# Designing a minibinder against a cyclodeaminase/cyclohydrolase family protein

The target is a cyclodeaminase/cyclohydrolase family protein from a Phycisphaerae bacterium. The site is a mostly helical surface where nonpolar side chains lie among charged and polar ones.

Target sequence: MQIGECSIDLFLDALASKEPTPGGGAVAGLLAGLASSLGNMVLAYSEGKKSLAEHCDVHADCFSILQEAQSEAIRLGNADAQAYEKVSELWKLPKDNATRIESWDVVHLDAARVPIEIMKLSENVLQTLRRLRGKTNAMLRSDLLIAALVAETAARSAFYNVGVNTGQVADAAQKEKLDAQASKILATCRVLALTIETTC

Starting minibinder: DSDFLEAFLTNDKELAIKFIKKLIEFFKKKGGKYEKYVKALEEVLKKVEKGSIDELYYAINDSEIFDALVVFLKNEYGEYFSFSN

The predicted pose of the binder on its target:
Amino acid sequence: MQIGECSIDLFLDALASKEPTPGGGAVAGLLAGLASSLGNMVLAYSEGKKSLAEHCDVHADCFSILQEAQSEAIRLGNADAQAYEKVSELWKLPKDNATRIESWDVVHLDAARVPIEIMKLSENVLQTLRRLRGKTNAMLRSDLLIAALVAETAARSAFYNVGVNTGQVADAAQKEKLDAQASKILATCRVLALTIETTC
Amino acid sequence: DSDFLEAFLTNDKELAIKFIKKLIEFFKKKGGKYEKYVKALEEVLKKVEKGSIDELYYAINDSEIFDALVVFLKNEYGEYFSFSN
């Protein structure tokens, strides 16, 4: 089952079940997609307004970025389920299995990179929303703020999945590198969202 | 474009130190209940000065430092996200 290929009702039923996927990674991807779509709704309602005509170039650029982010968010949400399957298969092997021992760190590091990409995407969405402050239809100011909130929530949600996977990594240096990267992206997203909220 | 956001976007340790010192001064002038933020920010400043800007990123993800940042930014810019305006 793919996020972009089922009804919302089916996705929610699957999420609420004992099935191993979808899970929190799919939720984080969906949140980034929702933030992107909401940002483009704000731009759709800003189109054709004479008072905003001077912003047409930034509107077109931001619309393109958010449209791509919407598609990428769904892809990453589905990629999380694939990464989980590889981790799950590894855990099914006996603890003394040579493949399990030899590939343990690589599989968990690879799995941690998916939520990091969701966090990077969320930051890109927040940077794009930041560029739109004061340049869009004032009637939709609240929707711009909601988009920023949802994008930040996507980043925070994905951050927990980074830690779940890096927590299994034996190589302390590689673990610390990914954890520091995720911490920087999270802090940036929190600051961007706050800045948008206080200056929009 | 505040010094704070620029420090995050450019990974600039010197700008980060400048901004942390600005926050400390702001809360020292406020005094009273804000003294807890001064102590917390001074610890962050020491960690950043001795180490790297990564210490600021870890601090921002902490609730007390983030709360201090919220207080500062609302004072500088007000509550522009209010729907009653």

The binder has 85 residues, so every residue numbered above 100 here is the target's. At the start, binder helices 1, 4 and 5 make most of the contact. Each candidate is a mutation of the current lead, the best design so far. All structures and binding changes come from computational prediction, not from experiment.

## 1. Phe66→Ala

Our model estimates that Phe66→Ala diminishes binding. Phe66, in binder helix 5, rests against target Arg190 and Leu194. Alanine reaches only Arg190, and binder Asn61 loses its backbone hydrogen bond to that arginine. A methyl group seems too small to span this patch.

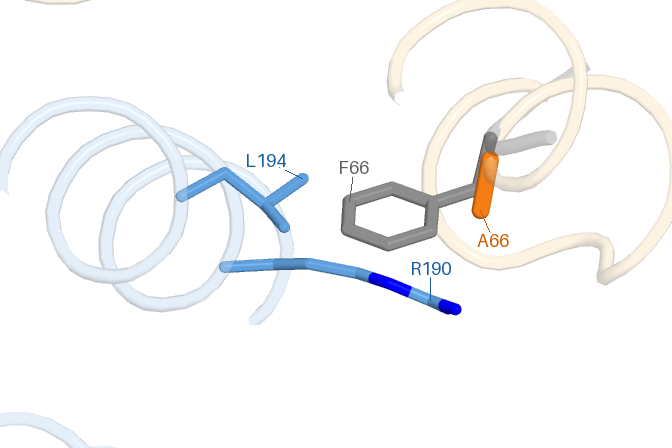
Phe66→Ala, with the old side chain in gray, the new one in orange, and target Arg190 and Leu194 in blue. Dashes in these pictures mark polar contacts in a single prediction; the discussion ignores those that don't recur across predictions.

## 2. Leu73→Gln

Leu73→Gln is predicted to improve binding. Both side chains touch target Leu194 from helix 5. Elsewhere, binder Asn11 meets Lys184, while Tyr58 leaves Ala180 and Asn61 loses its backbone bond to Arg190. These shifts do not clearly explain the gain. This candidate becomes the current lead, and Gln73 is carried forward.

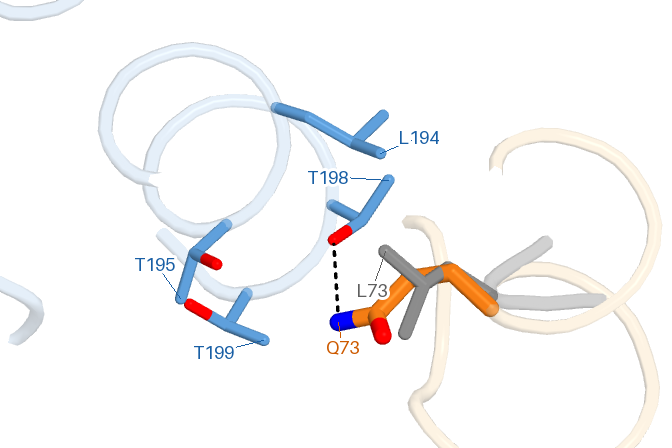
Leu73→Gln beside target Leu194, Thr195, Thr198 and Thr199.

## 3. Phe81→Leu

With Phe81→Leu in place, the modelled binder appears to match the current lead. The loop phenylalanine lies against target Glu197 and Thr198, whereas leucine finds no lasting partner, and binder Leu69 slips off Leu194. The ring's contacts seem dispensable, but with nothing gained, Phe81 stays.

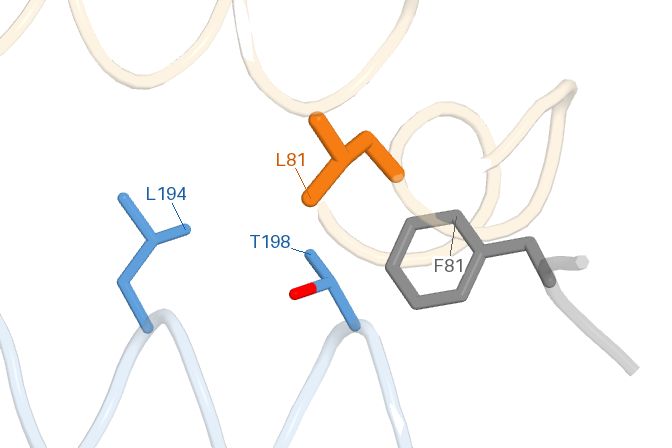
Phe81→Leu near target Leu194 and Thr198, with the old binder overlaid on the new pose.

## 4. Leu5→Phe

Per the model, Leu5→Phe probably lowers affinity for the target. Leu5, in helix 1, nestles among target Arg130, Val191, Leu192 and Thr195. Phenylalanine retains only Val191, while binder Phe8 loses Ala187 and Asn11 loses Lys184. A broad, rigid ring may fit poorly where a branched side chain sits well.

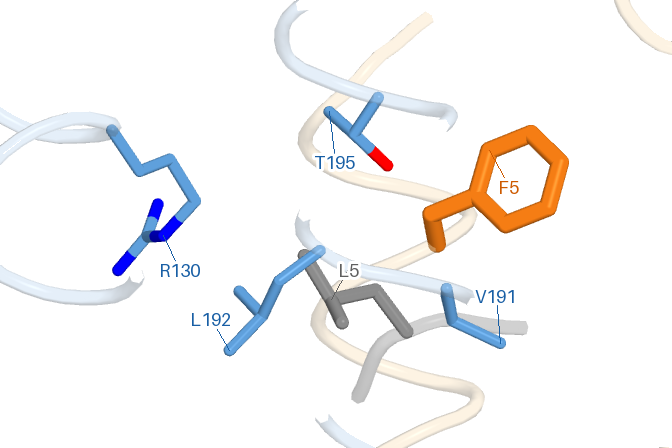
Leu5→Phe among target Arg130, Val191, Leu192 and Thr195.

## 5. Leu5→Tyr

Our model estimates that Leu5→Tyr reduces binding. Of leucine's partners, tyrosine keeps just Arg130. Binder Phe8 also parts from Ala187, and Leu69 from Leu194. This supports the inference that aromatic bulk cannot reproduce leucine's fit.

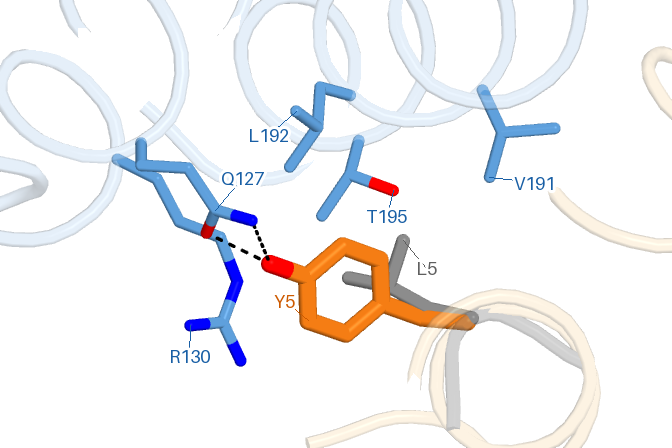
Leu5→Tyr with target Gln127, Arg130, Val191, Leu192 and Thr195.

## 6. Ile60→Glu

Ile60→Glu is expected to weaken binding sharply. Ile60, in helix 4, covers target Ala187 and hydrogen-bonds through its backbone to Arg190. The glutamate variant cannot be placed reliably, so its contacts are unknown. One plausible cost is stripping water from a charged group beside nonpolar Ala187.

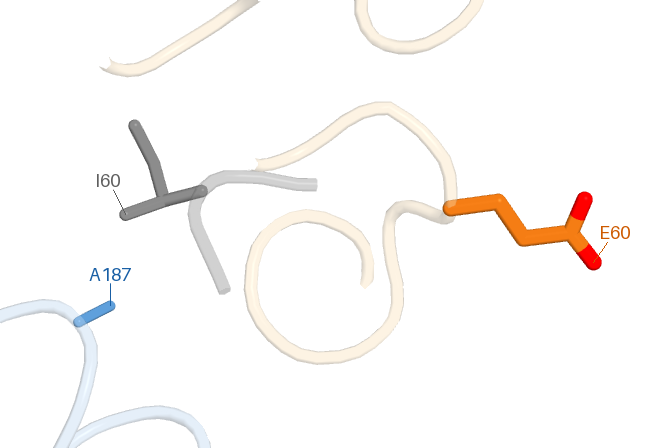
Ile60→Glu near target Ala187, with the variant superimposed on the earlier design's pose.

## 7. Tyr57→Asp

With Tyr57→Asp in place, the binder is predicted to underperform the current lead. Tyr57, in helix 4, lies across target Lys184 and Ala187. Aspartate forms a salt bridge with Lys184 but gives up Ala187. Binder Asn61 regains its backbone bond to Arg190, and Asn11 loses Lys184. Pairing charges apparently does not make up for the ring.

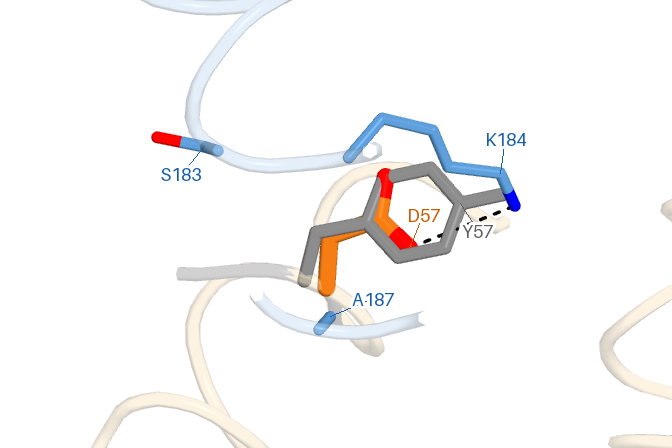
Tyr57→Asp beside target Ser183, Lys184 and Ala187.

## 8. Asn61→Tyr

Per the model, Asn61→Tyr probably lowers affinity a great deal. Asn61, in helix 4, hydrogen-bonds to the target backbone at Ser183 and Ala187 and sits against Leu186 and Ala187. With tyrosine, no trustworthy arrangement of the complex emerges. A large ring is unlikely to replace a small amide so close to the target's main chain.

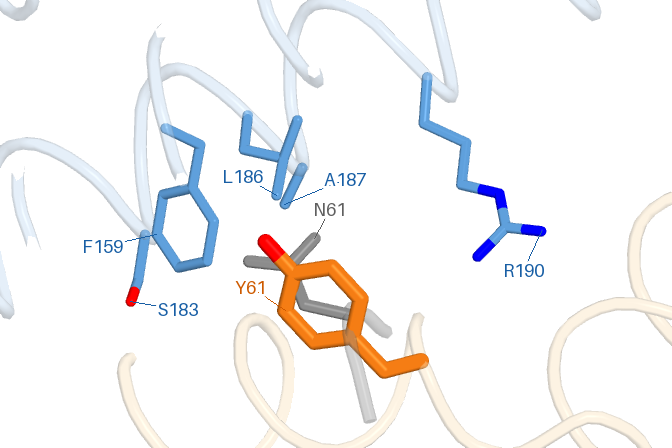
Asn61→Tyr with target Phe159, Ser183, Leu186, Ala187 and Arg190.

## 9. Asn61→Leu

Our model estimates that Asn61→Leu diminishes binding. Leucine, close to asparagine in size, touches target Ser183, Leu186 and Ala187 but cannot make the amide's hydrogen bonds. Binder Tyr57 also loses Ala187, and Asn11 loses Lys184. Filling the space seems insufficient without those bonds.

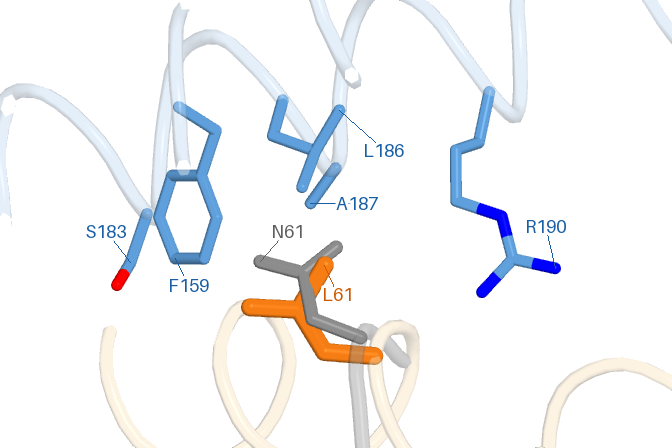
Asn61→Leu with target Phe159, Ser183, Leu186, Ala187 and Arg190.

## 10. Leu5→Gln

Leu5→Gln greatly weakens predicted binding. Glutamine holds none of leucine's target contacts and makes no stable new ones, and binder Asn11 leaves Lys184. A polar amide presumably prefers water to the surface of Val191 and Leu192.

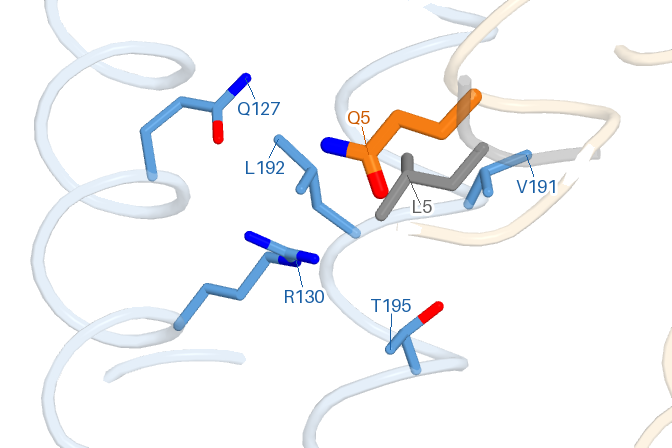
Leu5→Gln with target Gln127, Arg130, Val191, Leu192 and Thr195.

## 11. Phe66→Asn

With Phe66→Asn in place, the modelled binder appears to fall far behind the current lead. Like alanine, asparagine keeps target Arg190 and loses Leu194. Binder Leu69 also comes off Leu194, and Asn11 off Lys184. Both replacements suggest that position 66 needs a large nonpolar side chain to cover Leu194.

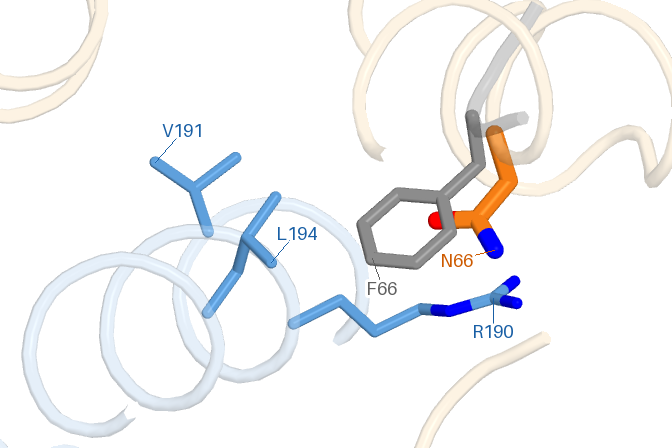
Phe66→Asn beside target Arg190, Val191 and Leu194.

## 12. Glu79→Phe

Per the model, Glu79→Phe probably reduces affinity. Glu79, in a binder loop, has no persistent target contact. Phenylalanine reaches Thr198, as does binder Lys74, and Asn61 recovers its backbone bond to Arg190. These added contacts leave the decline unexplained.

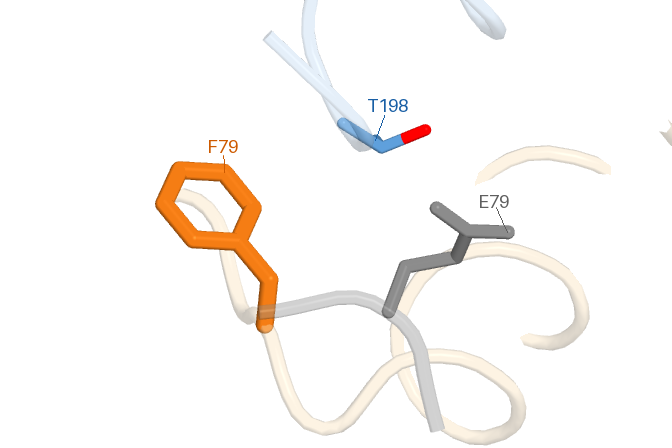
Glu79→Phe near target Thr198, with the old binder overlaid on the new pose.

## 13. Phe83→Lys

Our model estimates that Phe83→Lys leaves binding about the same. Neither the current lead's phenylalanine nor the lysine engages the target consistently, which may explain this loop position's tolerance. Binder Asn61 regains its backbone bond to Arg190 without evident benefit, and the mutation is not kept.

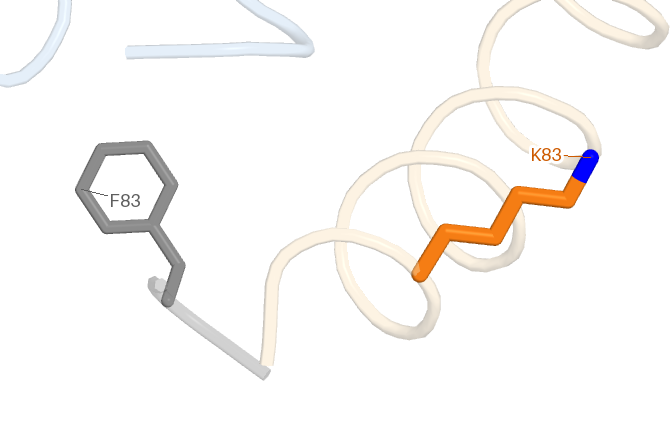
Phe83→Lys, with the old binder overlaid on the new pose and no target residue near enough to draw.

## 14. Tyr57→Leu

Tyr57→Leu is predicted to weaken binding severely. Leucine still touches target Lys184 and Ala187. As with aspartate, Asn61 regains its bond to Arg190 and Asn11 loses Lys184. Tyrosine's ring or hydroxyl may matter, but the contacts do not explain why the loss is so large.

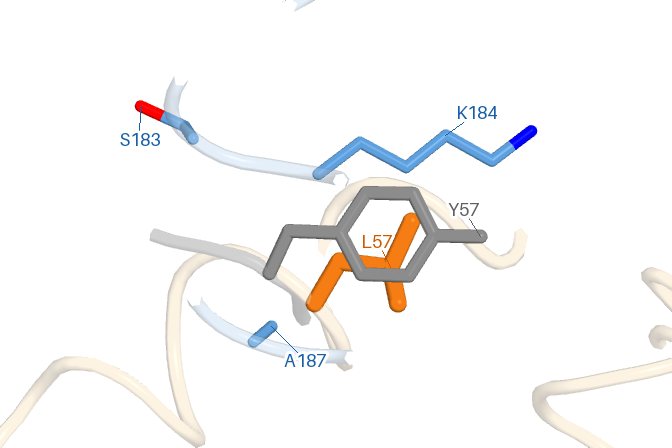
Tyr57→Leu beside target Ser183, Lys184 and Ala187.

## 15. Leu5→Glu

With Leu5→Glu in place, the binder is expected to underperform the current lead. Glutamate forms salt bridges with target Arg130 and Arg133 and keeps Thr195, but loses Val191 and Leu192. Binder Leu69 leaves Leu194, while Asn61 regains its bond to Arg190. The salt bridges may partly offset the lost nonpolar contact, which would fit a milder decline than glutamine's.

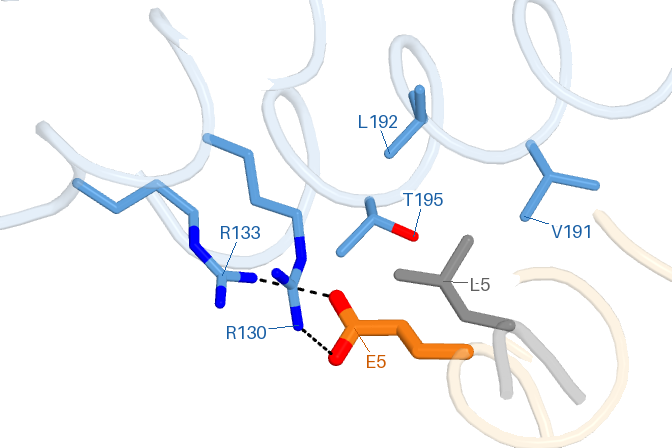
Leu5→Glu with target Arg130, Arg133, Val191, Leu192 and Thr195.

## 16. Phe4→Leu

Per the model, Phe4→Leu probably boosts affinity for the target. Both side chains touch target Val191 from helix 1, and binder Asn11 loses Lys184, so that contact looks inessential. The smaller leucine may settle more easily against Val191, though the contacts alone do not show why. This candidate becomes the current lead, carrying Leu4 and Gln73.

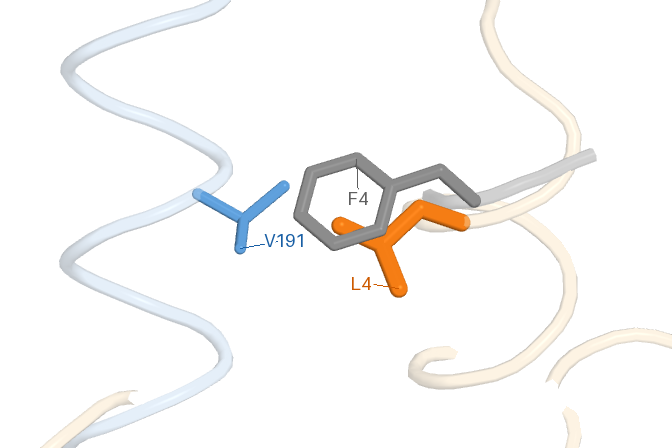
Phe4→Leu beside target Val191.

## 17. Leu4→Asp

Our model estimates that Leu4→Asp diminishes binding. Aspartate loses target Val191 and finds no regular partner. Binder Asp1 loses its salt bridges to Arg130 and Arg133, and Leu5 leaves Leu192. In exchange, Glu6 pairs with Arg130 and touches Thr195, and Leu9 meets Thr188. Helix 1 seems to shift without a nonpolar anchor at position 4, so Leu4 stays.

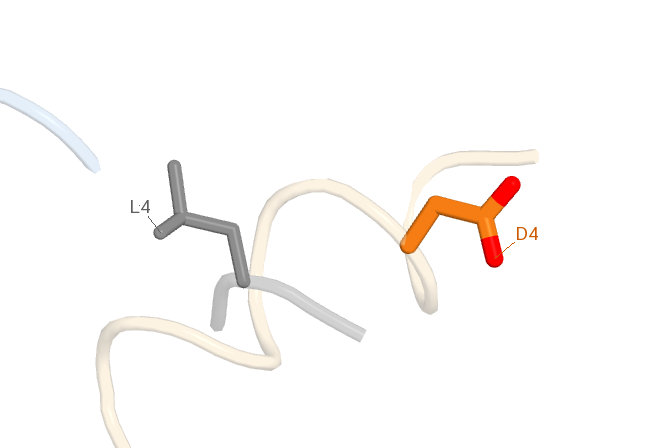
Leu4→Asp, with the old binder overlaid on the new pose and no target residue near enough to draw.

## The final design and what the target wants

The best design is candidate 16, Phe4→Leu + Leu73→Gln. It is predicted to bind far better than the starting design, and its interface is modelled with confidence.

Final sequence: DSDLLEAFLTNDKELAIKFIKKLIEFFKKKGGKYEKYVKALEEVLKKVEKGSIDELYYAINDSEIFDALVVFQKNEYGEYFSFSN

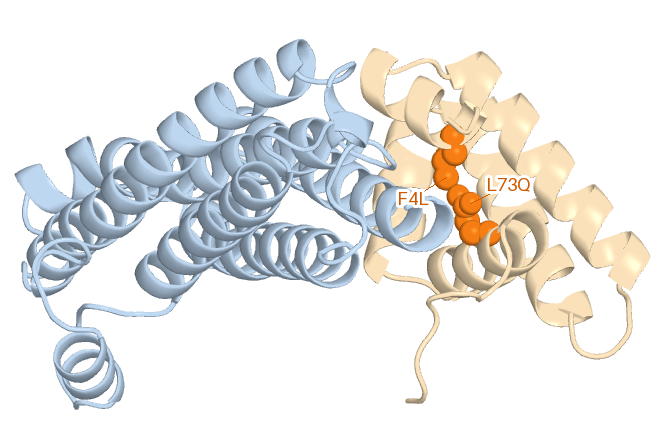
The final complex, with the target in pale blue, the binder in pale orange, and the side chains from Phe4→Leu + Leu73→Gln as orange spheres.

On binder helix 1, the predictions favor leucine at positions 4 and 5, covering the target's Val191 and Leu192 patch. Phe8 lies alongside, and Asp1 pairs with Arg130 and Arg133. On helix 4, they favor tyrosine at 57 over Lys184 and Ala187, nonpolar isoleucine at 60, and asparagine at 61 for its hydrogen bonds to the target backbone. On helix 5, they favor a large nonpolar side chain at 66, spanning Arg190 and Leu194, and glutamine over leucine at 73. Loop positions 81 and 83 tolerate the replacements tried.

The predictions argue against aromatic or polar side chains at position 5, smaller ones at 57 or 66, removing the amide at 61, and phenylalanine at 79. They also disfavor acidic residues at 4, 5, 57 and 60. Although arginines and a lysine line this site, trading a well-fitted side chain for a salt bridge lowers predicted binding in both cases where it happens.